Target, a SinR family protein from the Patescibacteria group (possibly one domain of it): MKTYLISYDLIKPETSPEYTRLINLIKTAKFWAKPLESVWLIKSPLGSMEILNQLRTAMDSNDKILVIEITNNWASLNLPQQVTEWMKQGL
Starting binder, a 90-residue minibinder: NEEARRILNYLRARARELAPGQEEKIRELEAAPDPEVGKPEYAEARLFIAIFLALDELEEAIERGDEERIRKLISNIILEINMAEAMQAQ

Structure prediction before any mutation:
């Protein structure tokens, strides 16, 4: 299991109906948390390119996305408590 | 085209065969406030939601003749159905 940060910059608001599939694809990861509006943390056995290829199918060609493997060295301010508890279990 | 429509009908039928065990969870997810942290037991239901949305998009792409989008959607839906089959076999 690897832990990834997913961050995107969408040309339409994330709440737009077009992105409903994108959000559900991210949530297909058994373990995920949403620390910020455009940021997800997920645990996955897949590589970063495999994750990207799945997600890009639900994105516009002009949307931007980063998928990056992260380690357990983090700090936070004012994140939701359930998110920080999720992160404390180990990245 | 006629081949793409046949593939759409097949994939939609296959997804409907696999989904019945997840219908309650799909309804729960559609009715509930969006959480900030996921639970493993909903992963399969989320996959089916994504599959059915992609099938709807495929139907629309077929109607407008968008051949590039048709090809990409078919490939991705097949992979997602394979993921659902793998989840159920465990």
């Amino acid at each position: 299991m690897k832990t990834y940060l997913i961050s995107y910059d969408l040309i339409k608001p994330e709440t737009s109906p077009e992105y409903t599939r994108l959000i559900n694809l991210i949530k297909t990861a058994k373990f995920w948390a949403k620390p910020l509006e455009s940021v997800w943390l997920i645990k996955s056995p897949l590589g970063s390119m495999e994750i990207l290829n799945q997600l890009r199918t639900a994105m516009d060609s002009n949307d931007k996305i980063l998928v990056i493997e992260i380690t357990n060295n983090w700090a936070s301010l004012n994140l939701p408590q359930q998110v920080t508890e999720w992160m404390k279990q180990g990245l | 085209n006629e081949e793409a429509r046949r593939i759409l009908n097949y994939l939609r039928a296959r997804a409907r065969e696999l989904a019945p065990g997840q219908e309650e969870k799909i309804r729960e997810l559609e009715a509930a406030p969006d959480p900030e942290v996921g639970k493993p037991e909903y992963a399969e239901a989320r996959l089916f939601i994504a599959i059915f949305l992609a099938l709807d998009e495929l139907e629309e792409a077929i109607e407008r003749g968008d051949e590039e989008r048709i090809r990409k959607l078919i490939s991705n839906i097949i992979l997602e159905i394979n993921m659902a089959e793998a989840m159920q076999a465990q």

The binder sat against two target helices, the strand residues F31, W32 and A33, and nearby loops. Its own loop came first: D34 formed a salt bridge with target K27, the backbones of E36 and G38 hydrogen-bonded to those of target K34 and W32, and V37 lay against target A33, Q82, V83 and W86. Helix 2 supplied most of the rest, with A43, R46, L47, I49, A50 and L53 running along target residues from K30 back to T20. Helix 3 added N76 against target T57 and a salt bridge from E80 to target R21.

Structures and binding outcomes alike are computed here; nothing was measured. Each step started from the best design so far, and its replacements were carried forward only if predicted binding improved.

## Step 1: L53E

The short version for L53E: much worse binding was predicted, so L53 stayed. This helix 2 residue had rested against target T20 and R21. The model gave no reliable placement for E53, so its new contacts are unknown. A likely reason is that a charged side chain replaced a greasy one at a packed spot.

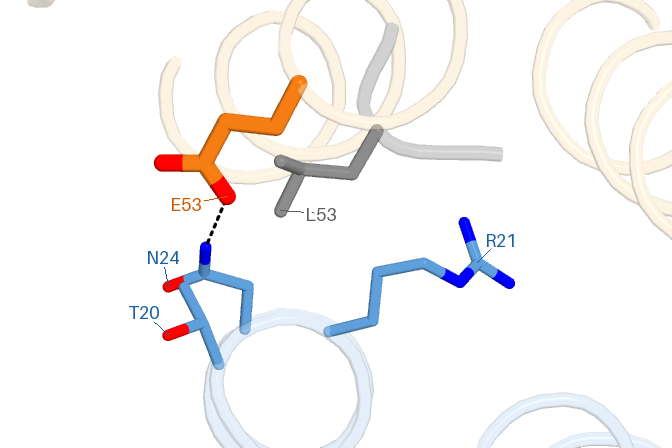
Close-up of L53E, with the old side chain in gray, the new one in orange and target residues T20, R21 and N24 in blue. Each close-up shows one of several predicted models, with close polar atoms joined by dashes; a bond that most other predictions lack is treated as absent in the text.

## Step 2: I49V

Consider I49V, which was predicted to worsen binding badly and was not kept. I49, on helix 2, had packed against target N24. V49 is only slightly smaller, but its position could not be modelled reliably. The contacts therefore don't explain so large a drop.

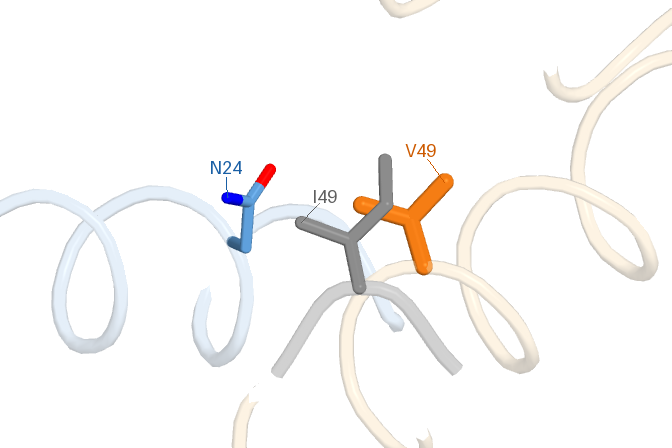
Close-up of I49V beside target residue N24.

## Step 3: I49T

Predicted binding after I49T was worse than that of the best design so far, and I49 remained. T49 still touched target N24, as I49 had. Threonine is more polar than isoleucine, which may have made the contact less favorable, though the contact itself survived.

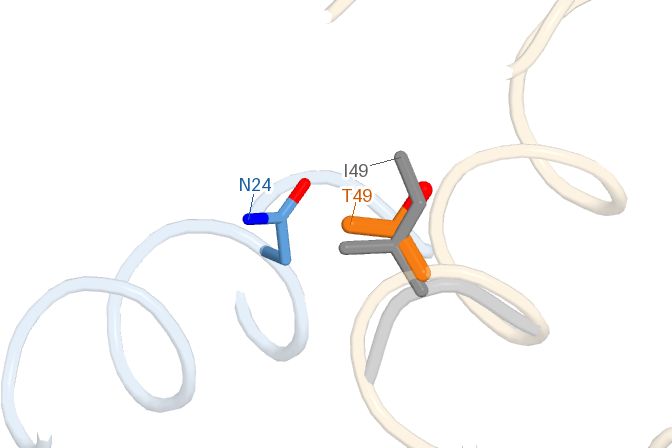
Close-up of I49T beside target residue N24.

## Step 4: G38F

For binding to the target, G38F was predicted to be very harmful, and it was dropped. G38 sits in the loop before helix 2, where its backbone hydrogen-bonded to the backbone of target W32. No dependable position emerged for F38. Glycine has no side chain, so the bulk of a phenylalanine probably disturbed this close approach.

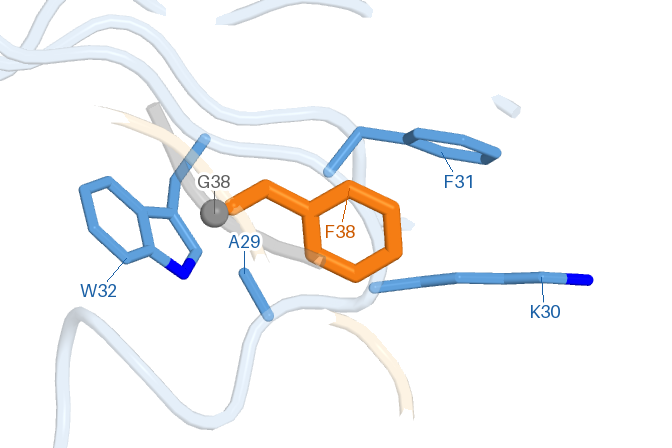
Close-up of G38F with target residues A29, K30, F31 and W32.

## Step 5: I49L

Binding of the target by this binder after I49L was predicted to deteriorate greatly, so I49 stayed again. Leucine matches isoleucine in size and greasiness but not in shape. The new side chain could not be placed reliably against target N24. Shape may matter here, but no contact was available to confirm it.

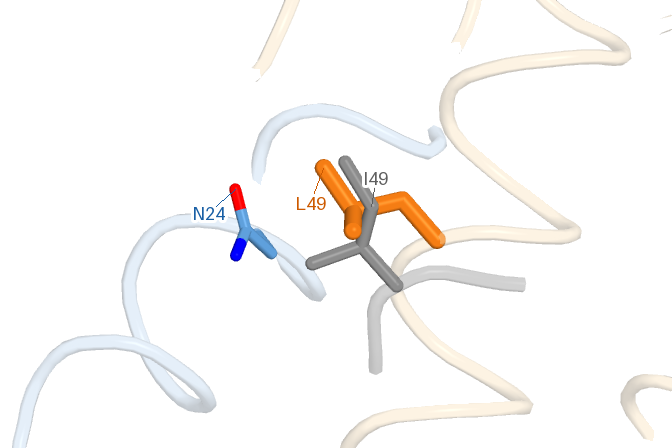
Close-up of I49L beside target residue N24.

## Step 6: K39W

The short version for K39W: probably no change in binding, and the best design so far kept K39. This loop residue had only a marginal contact with target K30, and W39 had the same. With so little contact before or after, the side chain probably contributed little.

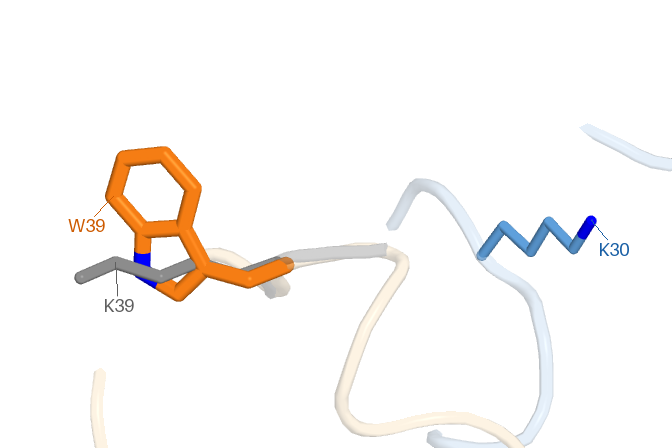
Close-up of K39W beside target residue K30.

## Step 7: A43Q

Consider A43Q, which was predicted to worsen binding and was not carried forward. A43, on helix 2, had packed against target K30. Q43 kept that contact and added a side-chain hydrogen bond to the backbone of target T28. Elsewhere, however, binder R46 lost its hydrogen bond to target N24, and binder R69 came near the like-charged target R21. Those changes may have outweighed the new bond.

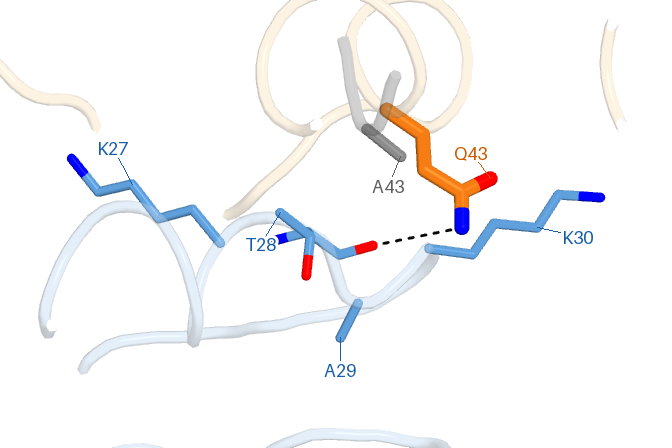
Close-up of A43Q with target residues K27, T28, A29 and K30.

## Step 8: P35L

Predicted binding after P35L was on par with that of the best design so far, which kept P35. In the loop, P35 had packed against target W32; L35 only grazed it. The weaker contact came with no predicted penalty, so this one probably counted for little.

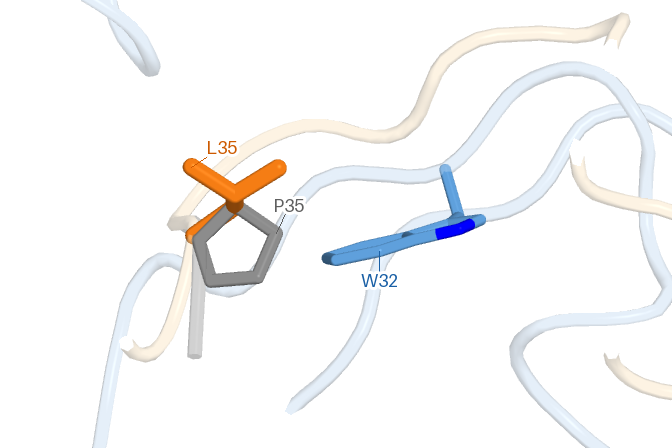
Close-up of P35L beside target residue W32.

## Step 9: L53R/M87E

For binding to the target, L53R/M87E was predicted to be very harmful, and neither replacement was kept. On helix 2, R53 made only slight contact with target T20 and N24, where L53 had packed against T20 and R21. On helix 3, M87 had brushed target T28, while E87 formed a salt bridge with target K30. Binder R46 turned to the backbones of target K27, A29 and K30, and I49 lost target N24. The new polar contacts evidently did not compensate in the prediction, but the pair cannot be separated.

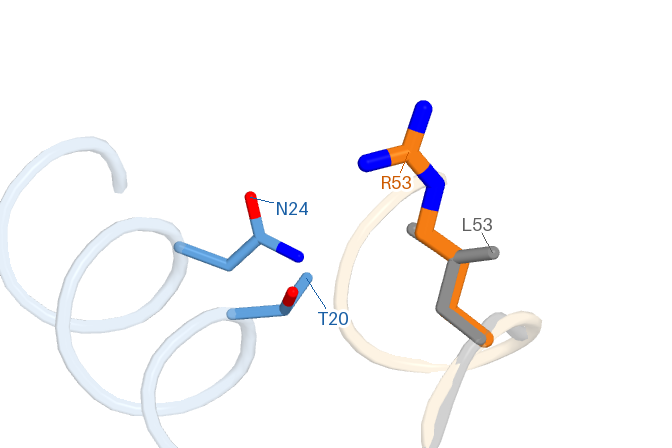
Close-up of L53R with target residues T20 and N24, the old binder laid onto the new pose.

## Step 10: V37F/I49Y

Binding of the target by this binder after V37F/I49Y was predicted to deteriorate greatly, and both replacements were dropped. V37, in the loop, had filled a spot among target A33, Q82, V83 and W86; I49 had packed against target N24. Neither aromatic side chain could be placed reliably. Both are much larger than the originals, so crowding is a plausible cause, but the step does not show which one did the damage.

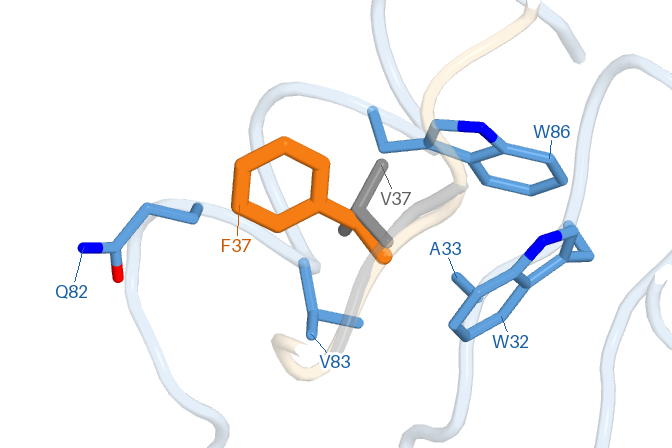
Close-up of V37F with target residues W32, A33, Q82, V83 and W86.

## Step 11: R46K

The short version for R46K: much worse binding was predicted, and R46 stayed. On helix 2, R46 had hydrogen-bonded to target N24 and packed against target K27, despite their like charges. Lysine kept the positive charge near K27, but its placement was too uncertain to say whether the bond to N24 survived.

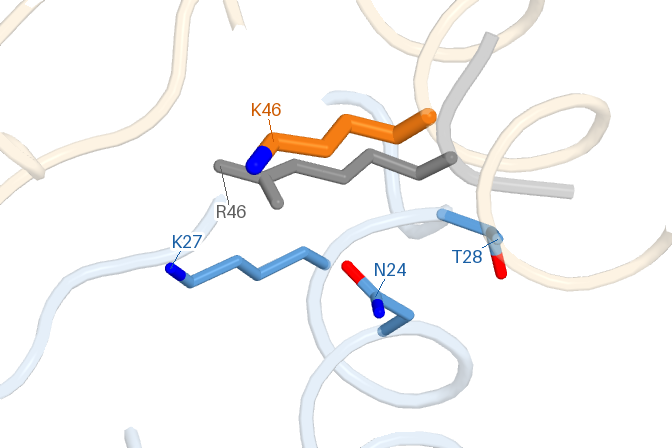
Close-up of R46K with target residues N24, K27 and T28.

## Step 12: L47I

Consider L47I, which was predicted to worsen binding badly and was not kept. Both L47 and I47, on helix 2, packed against target T28, and binder R46 even gained contact with T28. The listed contacts do not explain the result.

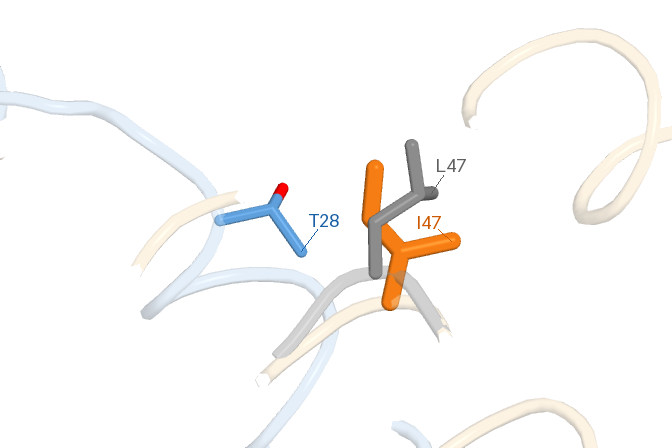
Close-up of L47I beside target residue T28.

## Step 13: L53H

Predicted binding after L53H was worse than that of the best design so far, so L53 remained. H53 kept target T20 but lost target R21. Binder R46 exchanged its bond to target N24 for bonds to the backbones of target K27, A29 and K30, and binder I49 lost N24. Histidine is more polar than leucine, which probably suited this packed spot less well.

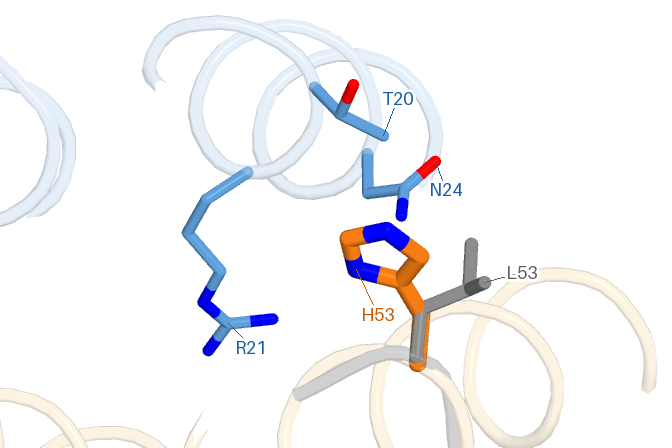
Close-up of L53H with target residues T20, R21 and N24, the old binder laid onto the new pose.

## Step 14: R46N

For binding to the target, R46N was predicted to be beneficial, and it was carried forward. N46 still packed against target K27 but no longer hydrogen-bonded to target N24. Asparagine is neutral, so the likely gain was the removal of a positive charge beside K27, a charge that lysine had retained in R46K.

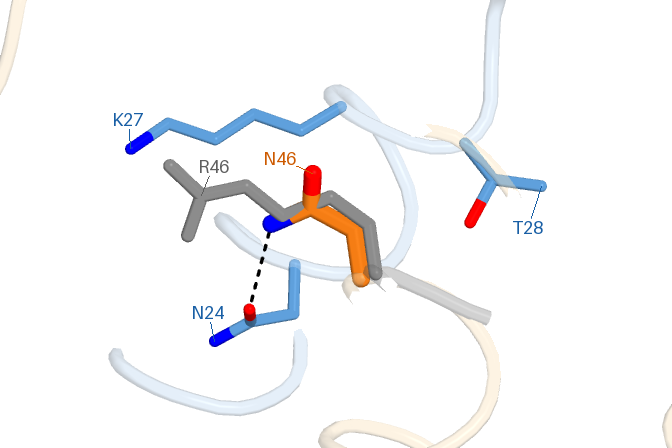
Close-up of R46N with target residues N24, K27 and T28.

## Step 15: K25L

Binding of the target by this binder after K25L was predicted to remain comparable, and K25 stayed in the best design so far. This helix 1 residue had no lasting contact with the target, and neither did L25. That distance probably explains the flat result.

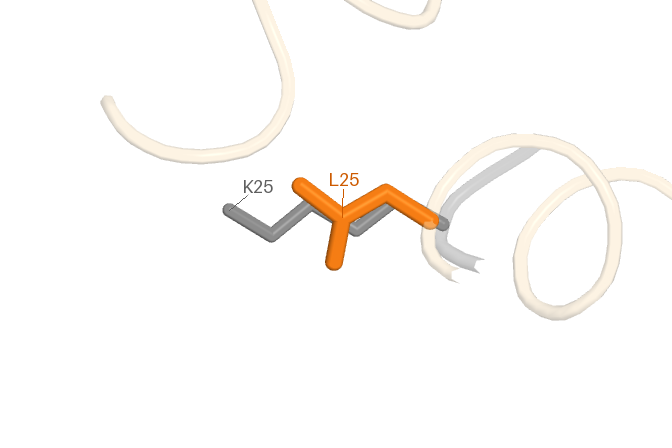
Close-up of K25L, with no target residue near enough to be drawn.

## Step 16: Q22A/M87R

The short version for Q22A/M87R: better binding was predicted, and both replacements were carried forward. Position 22, on helix 1, had no steady target contact before or after. On helix 3, M87 had only brushed target T28, whereas the side chain of R87 hydrogen-bonded to T28's backbone. That new bond may have helped, but the two replacements were never tested apart.

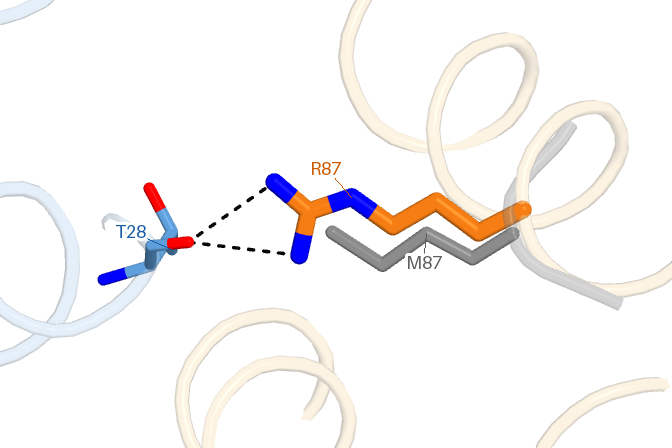
Close-up of M87R beside target residue T28.

## Step 17: E80Y

Consider E80Y, which was predicted to improve binding and was carried forward. In the best design so far, E80 on helix 3 packed against target L25. Y80 kept that contact, also packed against target R21 and T57, and hydrogen-bonded to both. Binder E57 gained target P17, while A54 lost R21. Tyrosine's aromatic ring and polar hydroxyl probably suited this mixed surface.

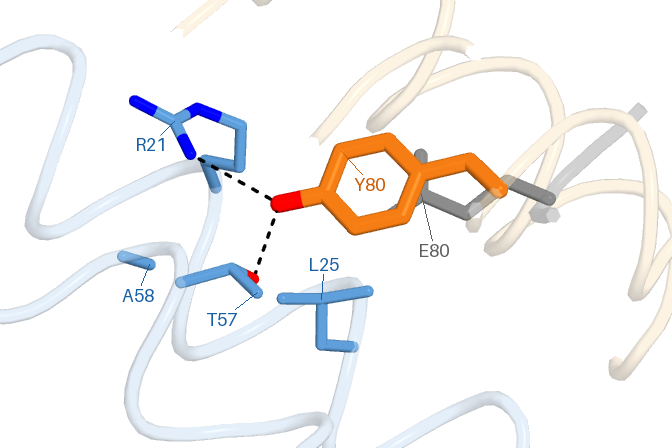
Close-up of E80Y with target residues R21, L25, T57 and A58.

## Step 18: L53V/E57D

Predicted binding after L53V/E57D was on par with that of the best design so far, and neither replacement was kept. On helix 2, V53 packed against target P17 instead of T20 and R21. D57 lost E57's contact with P17 and its salt bridge with target R21, while staying near the like-charged target E18. The contacts alone do not explain why these losses cost nothing in the prediction.

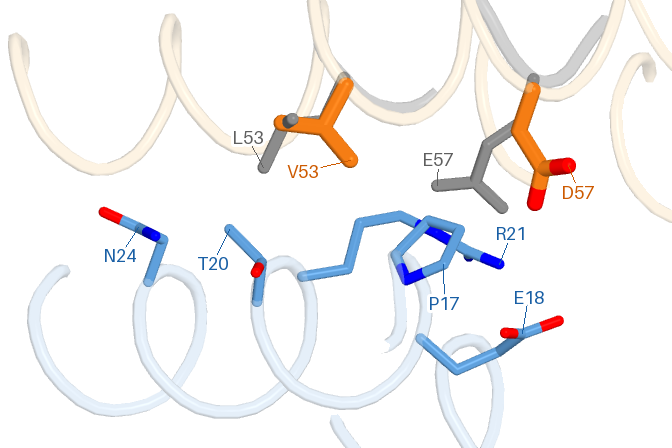
Close-up of L53V/E57D with target residues P17, E18, T20, R21 and N24.

## Step 19: V37S

For binding to the target, V37S was predicted to be harmful, so V37 stayed. S37 still packed against target A33 and Q82 and gained a hydrogen bond to Q82, but it lost target V83 and W86. Serine is smaller and more polar than valine, so the lost greasy contact probably mattered more than the added bond.

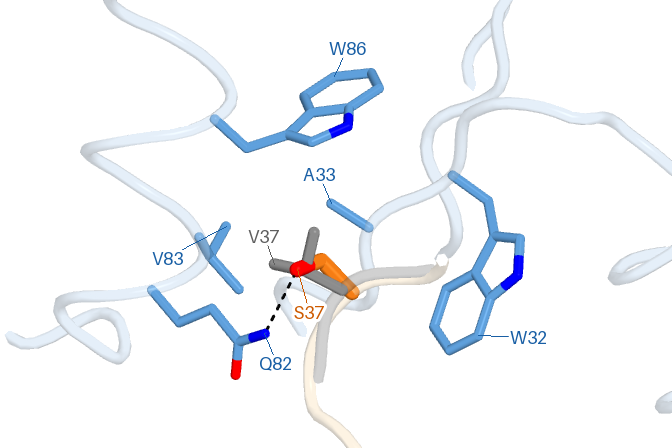
Close-up of V37S with target residues W32, A33, Q82, V83 and W86.

## The final design and what this target wants

The best design overall was the one reached at E80Y, carrying R46N, Q22A, M87R and E80Y. Its predicted binding was far better than that of the starting binder.

Final binder: NEEARRILNYLRARARELAPGAEEKIRELEAAPDPEVGKPEYAEANLFIAIFLALDELEEAIERGDEERIRKLISNIILYINMAEARQAQ

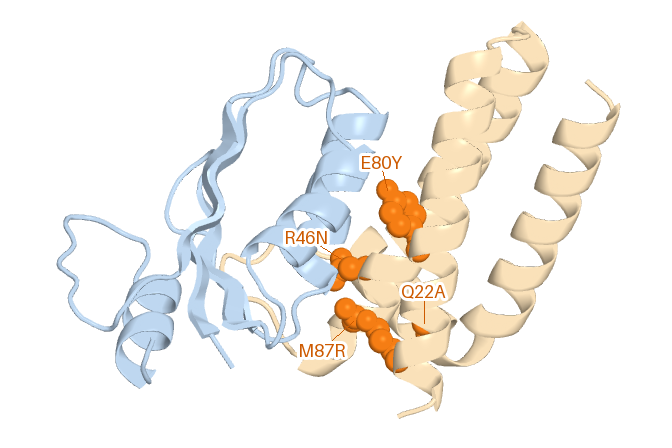
The whole final complex, with the target in pale blue, the binder in pale orange and the side chains that differ from the start as orange spheres.

The predictions favor a greasy core on the binder's loop and helix 2. V37 should stay a medium-sized, greasy side chain against target A33, Q82, V83 and W86: serine was worse, and phenylalanine failed alongside I49Y. L53 should stay greasy near target T20 and R21. Glutamate and histidine were worse there, as was arginine paired with M87E; valine was tolerated, though only alongside E57D. I49 and L47 are best left alone, since even close relatives were predicted to do worse. G38 should remain glycine, and A43 should remain small.

Around target K27, a neutral polar residue such as N46 is favored over a positive charge. On helix 3, the clearest gain came from a tyrosine at position 80, which could both pack and hydrogen-bond around target R21 and T57. An arginine at 87, reaching the backbone of target T28, looks promising, though its benefit was not separated from that of Q22A.

Positions 25, 35 and 39 appear forgiving, judging by the one replacement tried at each. The main things to avoid are charge at position 53, extra bulk at position 38, and trading greasy contact for a single new hydrogen bond at position 37.